# Designing a minibinder against a DUF4369 protein

The target is a DUF4369 domain-containing protein from Flammeovirgaceae.

Target sequence: MKKFLLLFSLLIPLLGFSQEIQEDEITKTELLLELNSKLYYFHRVNGVISCSNDGKMVLNGVVIDLLNSEIGYQTSEDGQDHFIYFMTTDNSESYTFTHEGEVLFKTNNVLHPIKNQEQAVELVILFNFLKGFYTVN

Starting binder: MSIFVEILERMSDEQLKRFAETLIEILKKVADQNPSFKEFLEFFEFFYEDDDLDMLASIIIQLLSTLRTFNSEFRRRARR

Predicted starting complex, target first:
């Protein structure tokens, strides 16, 4: 009897946290699915994105710390090529590419070509939404 | 579009203002090349200065809706 009441009283607060956490995780999961779908259509490269709970995103094998990232839009000098970029806000070379347990390179920026300006701006917006899940108020 | 509404509704006022600042900076880079983005930039700047968070959220949704309409038309043309 007392163990059941203890378990029930523990469940009430956990249900509150679980509901809030579950809703955020569902919304984030749906956003990641949208990003993965759009990357496949936009530049046809391995764009499978995963993102850890601490904001480390894997994009094309590169680990990107979203909290240490500026996410933006860039063109080539002639304006014909369109890119989204990730750039460390502290200029650290903290983006890492690892293959078979070995770090092959580190960098402070990642550029991804996108077919046109509108698709690139949409992706930048979506990536900034994703970053927002990890940003402290 | 409901996912984006949910994301924006969960933002604090400060998160939404910071997000709008980010979009203003992005739009500044593209406004000279695209009149539609220039119009969105002018609306963002006006309502950001006016501290109208409901309008900022609405403009973000309208920008995304506009971009997604373009992408839908592109996919139909690619199938032809």
């Amino acid at each position: 009897m007392k163990k059941f009441l203890l378990l029930f009283s523990l469940l009430i607060p956990l249900l509150g946290f679980s509901q809030e956490i579950q809703e955020d995780e569902i919304t984030k999961t749906e956003l990641l699915l949208e990003l993965n779908s759009k990357l496949y259509y936009f530049h046809r490269v391995n764009g499978v994105i995963s993102c850890s709970n601490d904001g480390k995103m894997v994009l094309n094998g590169v680990v990107i710390d979203l909290l240490n990232s500026e996410i933006g839009y860039q063109t080539s000098e002639d304006g014909q090529d369109h890119f989204i970029y990730f750039m460390t806000t502290d200029n650290s070379e903290s983006y890492t590419f690892t293959h078979e347990g070995e770090v092959l390179f580190k960098t402070n920026n990642v550029l991804h070509p996108i077919k046109n300006q509108e698709q690139a701006v949409e992706l930048v917006i979506l990536f900034n939404f994703l970053k927002g899940f990890y940003t402290v108020n | 579009m409901s996912i984006f509404v949910e994301i924006l509704e969960r933002m604090s006022d400060e998160q939404l203002k910071r997000f709008a600042e980010t979009l203003i900076e992005i739009l500044k880079k593209v406004a000279d090349q695209n009149p539609s983005f220039k119009e969105f930039l002018e609306f963002f700047e006006f309502f950001y200065e006016d501290d109208d968070l409901d309008m900022l959220a609405s403009i973000i949704i309208q920008l995304l809706s506009t971009l997604r309409t373009f992408n839908s038309e592109f996919r139909r043309r690619a199938r032809r």

Every structure and binding effect described here is a computational prediction, not a measurement.

## Step 1

Q: The binder's K29, in helix 2, hydrogen-bonds to the target's Y85. What is the binding outcome of K to R at position 29?

A: No meaningful shift is predicted. Arginine keeps the charge but only grazes the target's E70, Y73 and Y85, suggesting that the original bond matters little. The starting design remains the template, the best design so far.

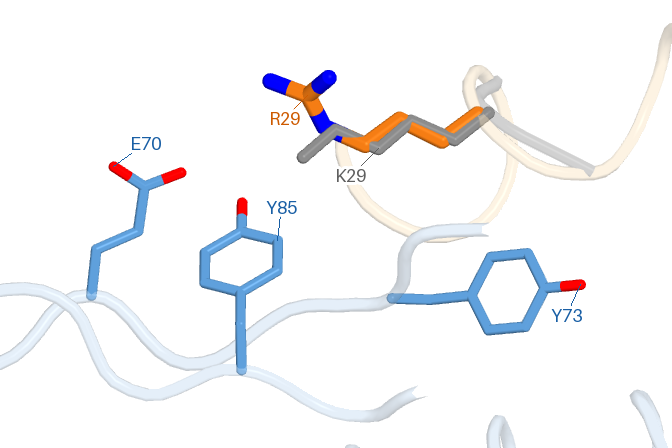
K to R at position 29, with the old side chain gray, the new one orange, and target residues E70, Y73 and Y85 blue. Throughout, dashed lines are the polar contacts of just the one model drawn; a bond that most other predictions lack is treated as absent in the text.

## Step 2

Q: In helix 4, the binder's L67 rests against the target's E118 and E122. What does L to I at position 67 do to affinity?

A: Predicted affinity holds steady, and the template stays. Isoleucine keeps only the E122 contact, but a similar hydrophobic volume seems to suffice.

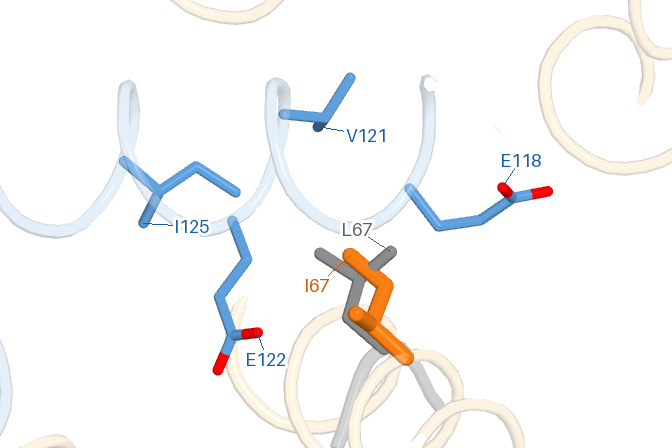
L to I at position 67, beside target E118, V121, E122 and I125.

## Step 3

Q: The binder's I60, in helix 4, just brushes the target's F129. Should we welcome I to W at position 60, or worry?

A: Worry: binding is predicted to worsen, so isoleucine stays. No reliable bound arrangement emerges, perhaps because tryptophan is too bulky for this space.

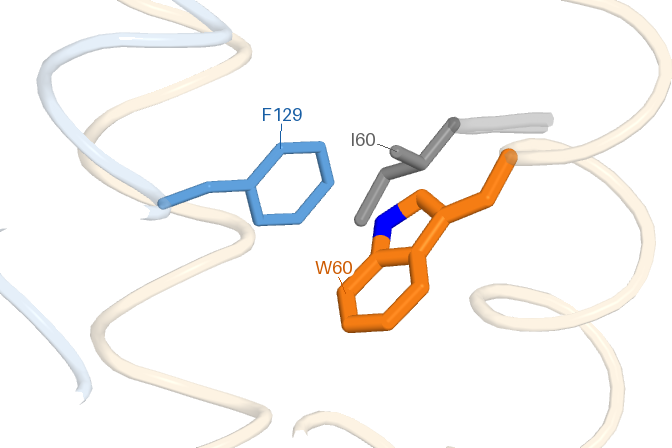
I to W at position 60, overlaid on the template's pose near target F129.

## Step 4

Q: The binder's L64, in helix 4, sits against the target's I125 and F129. Does L to K at position 64 leave binding better or worse?

A: Worse, by prediction, and leucine stays. The variant cannot be placed with confidence. Lysine probably pays a price for burying its charge against a hydrophobic patch.

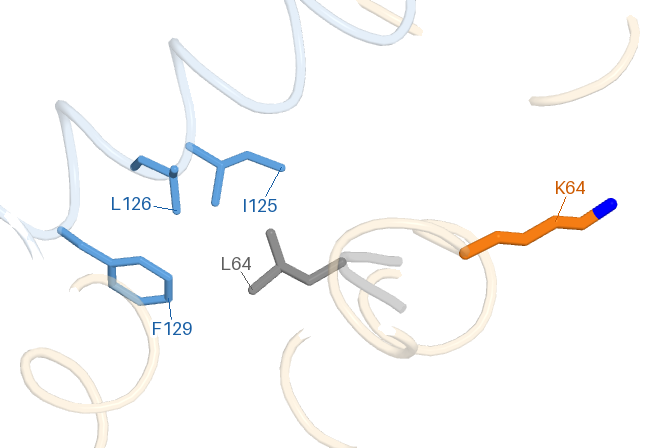
L to K at position 64, overlaid on the template's pose near target I125, L126 and F129.

## Step 5

Q: Late in helix 4, the binder's R75 grazes the target's Y41. Is R to D at position 75 positive, negative or null for affinity?

A: Positive, the prediction says, and this becomes the template. Aspartate settles against the target's F42, and the binder's R68 no longer crowds the target's K38. An acid plausibly suits the neighborhood of that lysine better than another positive charge does.

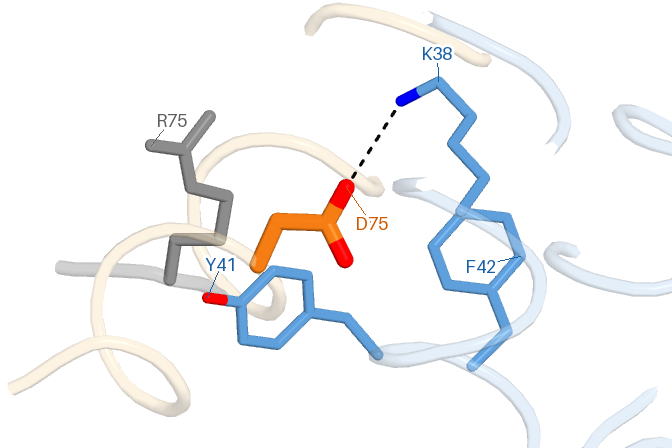
R to D at position 75, in the new pose beside target K38, Y41 and F42.

## Step 6

Q: The binder's F4, in helix 1, nestles among the target's L31, L126 and F129. What is the binding outcome of F to Y at position 4?

A: A large predicted reduction, so phenylalanine stays. No trustworthy pose is found. Tyrosine adds only a hydroxyl, but this greasy site may offer it neither room nor a partner.

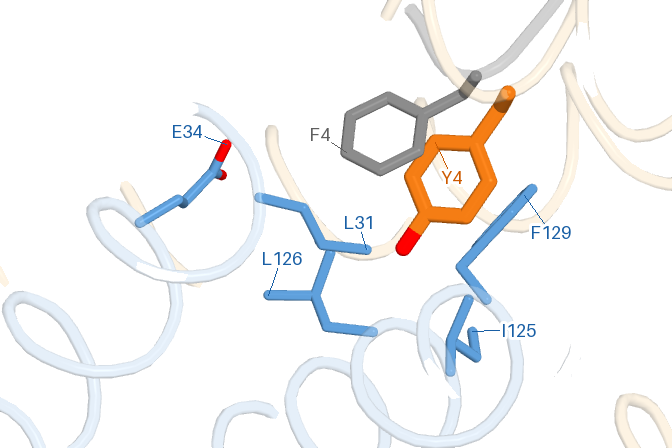
F to Y at position 4, overlaid on the template's pose near target L31, L126 and F129.

## Step 7

Q: The binder's F74, in helix 4, leans on the target's Q119. What does F to K at position 74 do to affinity?

A: Nothing meaningful is predicted, and the template is unchanged. Lysine forms a salt bridge with the target's E118, which may merely repay the lost packing.

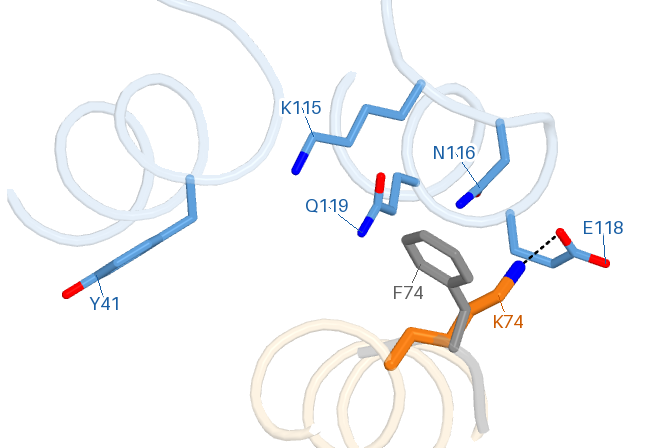
F to K at position 74, beside target E118 and Q119.

## Step 8

Q: The binder's N71, in helix 4, touches the target's F42, E118 and Q119, and hydrogen-bonds to E122 and the E118 backbone. Should we welcome N to D at position 71, or worry?

A: Worry, as binding is expected to weaken. Aspartate gains a salt bridge with the target's K38 but sits near the like charge of E122. It also cannot donate hydrogen bonds as the amide does, which likely adds to the cost. Asparagine stays.

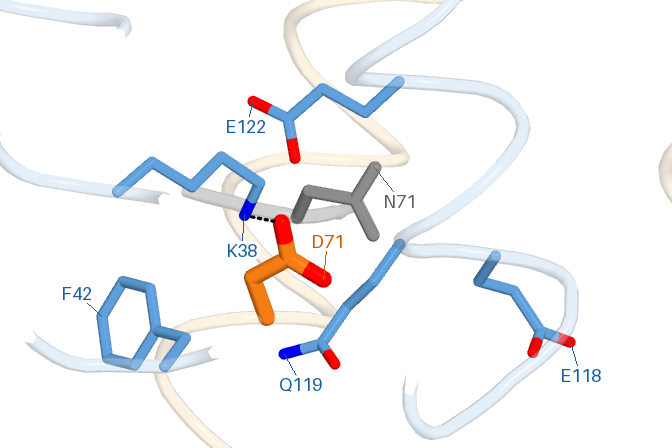
N to D at position 71, beside target K38, E118 and E122.

## Step 9

Q: The binder's I7, in helix 1, fits against the target's T27, F129 and F133. Does I to A at position 7 leave binding better or worse?

A: Far worse in the prediction, so isoleucine stays. The binder's placement becomes uncertain. Alanine is probably too short to fill the space beside those aromatic rings.

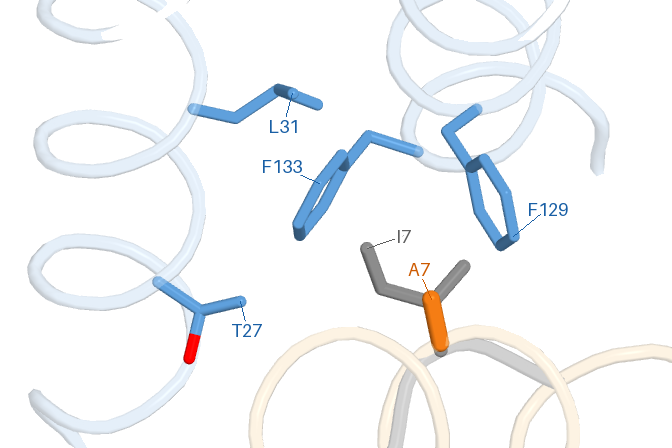
I to A at position 7, overlaid on the template's pose near target T27, F129 and F133.

## Step 10

Q: From helix 3, the binder's F37 covers the target's Q117, E118 and V121. Is F to R at position 37 positive, negative or null?

A: Strongly negative for predicted affinity, and phenylalanine stays. There is no dependable pose to inspect. Arginine could in principle pair with the target's E118, but the ring's packing appears to matter more.

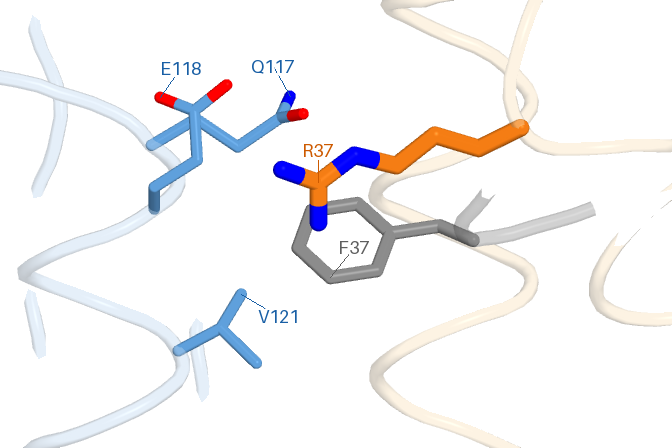
F to R at position 37, overlaid on the template's pose near target Q117, E118 and V121.

## Step 11

Q: The binder's L8, in helix 1, contacts the target's F129. What is the binding outcome of L to I at position 8?

A: A predicted reduction, so leucine stays. Isoleucine still reaches F129, but the binder shifts, its F4 leaving the target's L31 and its Q15 leaving the target's T135. Branching nearer the backbone may disturb the fit.

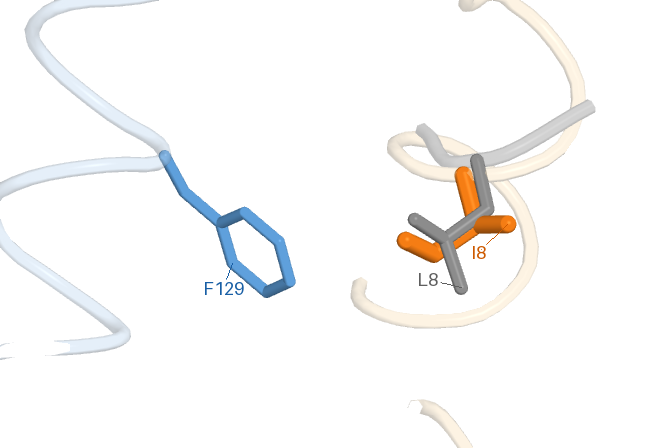
L to I at position 8, in the new pose beside target F129.

## Step 12

Q: The binder's F4 meets the target's L31, L126 and F129, while its R79, in helix 4, lies against the target's Y41. What do F to I at position 4 and R to I at position 79 together do to affinity?

A: They are predicted to lower it, and neither is kept. The binder's I4 retains only F129, and its I79 hardly reaches Y41. Losing the ring is a plausible cause, though the pairing leaves blame uncertain.

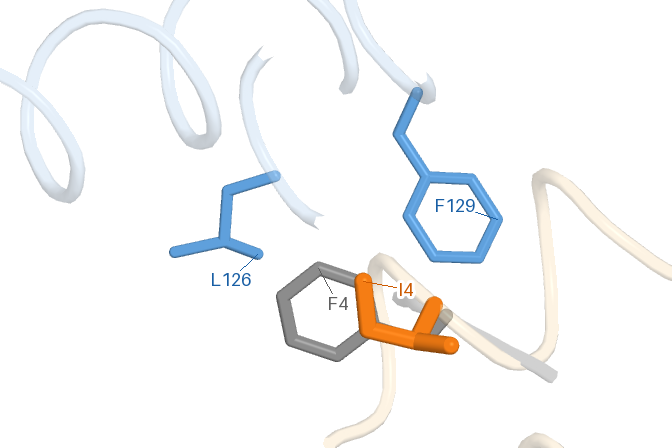
F to I at position 4, in the new pose beside target L126 and F129.

## Step 13

Q: The template's R79 still lies against the target's Y41. Should we welcome R to Q at position 79, or worry?

A: Neither: modelled binding is about equal, and the template stands. Glutamine only skims the target's Y41 and K115, so arginine's packing here seems dispensable.

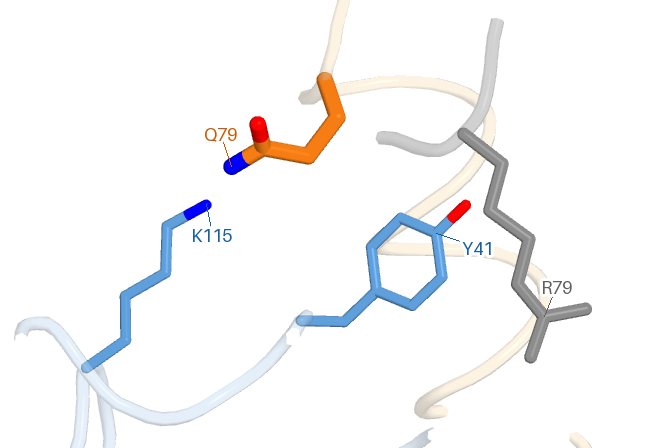
R to Q at position 79, in the new pose beside target Y41 and K115.

## Step 14

Q: The binder's F19, in helix 2, presses on the target's N128 and F129. Does F to L at position 19 leave binding better or worse?

A: Better, as computed, and the substitution joins the template. Leucine keeps both contacts, while the binder's M11 reaches the target's F129 and its R68 pairs with the target's E122. A smaller hydrophobic side chain may let its neighbors settle more comfortably.

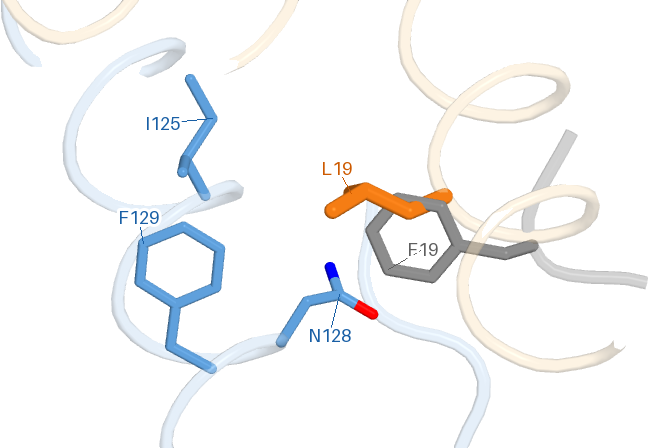
F to L at position 19, beside target I125, N128 and F129.

## Step 15

Q: In helix 2, the binder's R18 has no lasting target contact, and its I26 touches the target's Y73 and V124. Are R to D at position 18 and I to V at position 26 together positive, negative or null?

A: Positive for predicted affinity, and both enter the template. Aspartate makes no lasting contact either, while valine rests on the target's G72 and Y73. The binder's K29 and F37 gain packing against the target's Y73 and V121, respectively. Fit or overall charge could be responsible, so neither substitution gets sole credit.

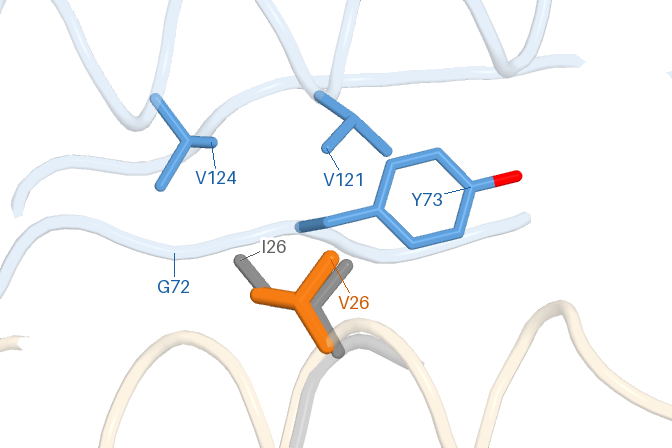
I to V at position 26, in the new pose beside target G72, Y73, V121 and V124.

## Step 16

Q: The binder's R10, in helix 1, forms a salt bridge with the target's D24, and its R79 contacts the target's Y41. What is the binding outcome of R to S at position 10 with R to Q at position 79?

A: A large predicted reduction, and neither is kept. No convincing pose emerges. Because the change at position 79 is neutral alone in step 13, albeit on an earlier template, losing the salt bridge is the likelier cause.

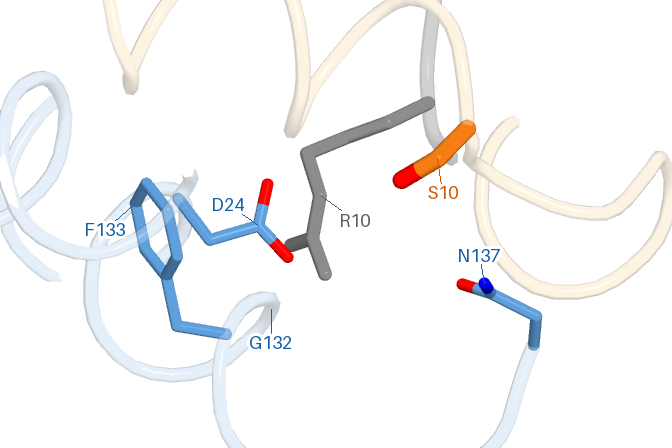
R to S at position 10, overlaid on the template's pose near target D24, G132, F133 and N137.

## Step 17

Q: The binder's E39, in helix 3, makes no consistent contact with the target. What does E to D at position 39 do to affinity?

A: It sharply lowers predicted affinity, so glutamate stays. The pose becomes unreliable, and the contacts do not explain why. Aspartate's weaker preference for helices is one possibility.

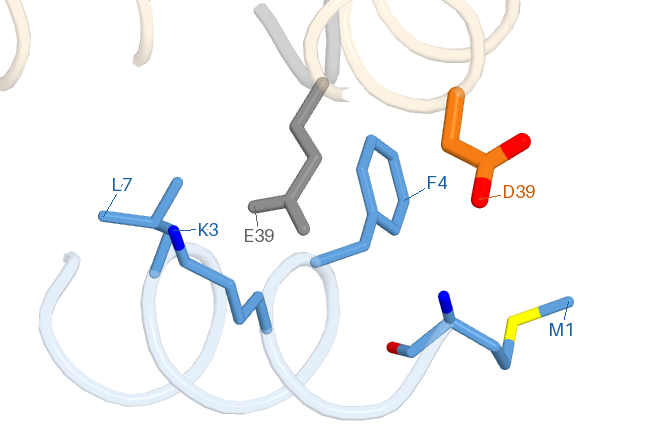
E to D at position 39, overlaid on the template's pose with target M1, K3, F4 and L7.

## Step 18

Q: The binder's Q62, in helix 4, lightly touches the target's F8. Should we welcome Q to D at position 62, or worry?

A: Worry: binding is predicted to worsen greatly, and glutamine stays. Aspartate holds no stable target contact. The binder's Q15 loses its hydrogen bond to the target's G132 backbone, and its F37 leaves the target's Q117. These distant losses hint at an indirect effect but hardly explain its size.

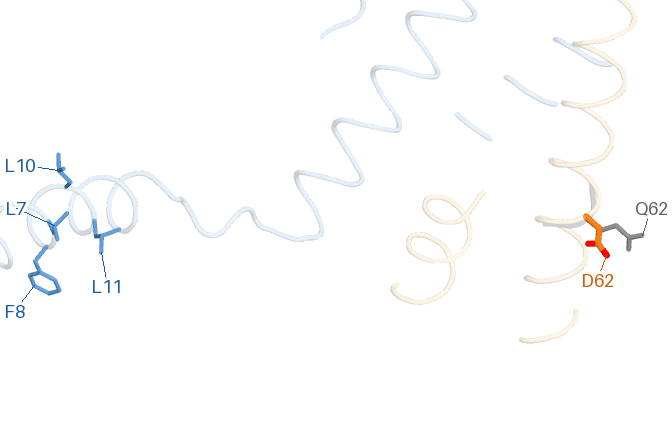
Q to D at position 62, with target L7, F8, L10 and L11.

## The resulting design

The best design overall: MSIFVEILERMSDEQLKDLAETLIEVLKKVADQNPSFKEFLEFFEFFYEDDDLDMLASIIIQLLSTLRTFNSEFDRRARR

It carries R to D at position 18, F to L at position 19, I to V at position 26 and R to D at position 75. It is predicted to bind far better than the start, with a confidently modelled interface.

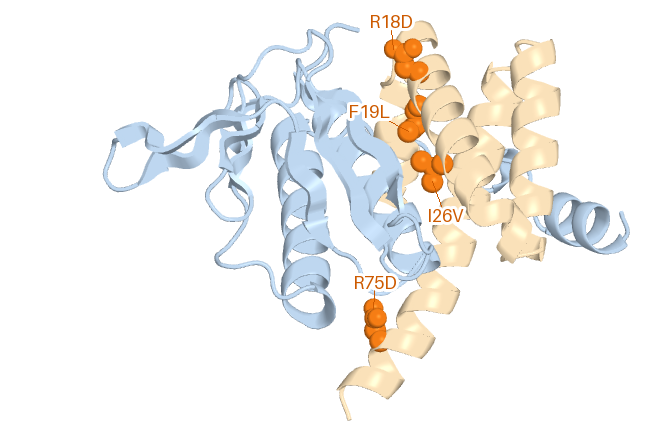
The final complex, with the target pale blue, the binder pale orange and side chains that differ from the start as orange spheres.

## What this target wants

The predictions favor closely fitted hydrophobic side chains around the target's I125, L126, F129 and F133, supplied by binder residues including F4, I7, L8, L19, I60 and L64. Shape matters: leucine is preferred to isoleucine at position 8 and to phenylalanine at position 19. Farther along, they favor the binder's F37 over the target's Q117, E118 and V121, and its V26, tested only alongside D18, against the target's Y73.

Among polar contacts, they favor a neutral amide at binder position 71, bonding to the target's E118 backbone and E122, and probably arginine at position 10 opposite the target's D24. They also favor aspartate at position 75, which in the final model forms a salt bridge with the target's K38. Binder positions 29, 67, 74 and 79 tolerate the single substitutions tried.

The predictions argue against charge at binder positions 37, 64 and 71, tyrosine at 4, a tiny side chain at 7 and a bulky one at 60. They also disfavor aspartate at helical positions 39 and 62, even though these make little or no contact with the target.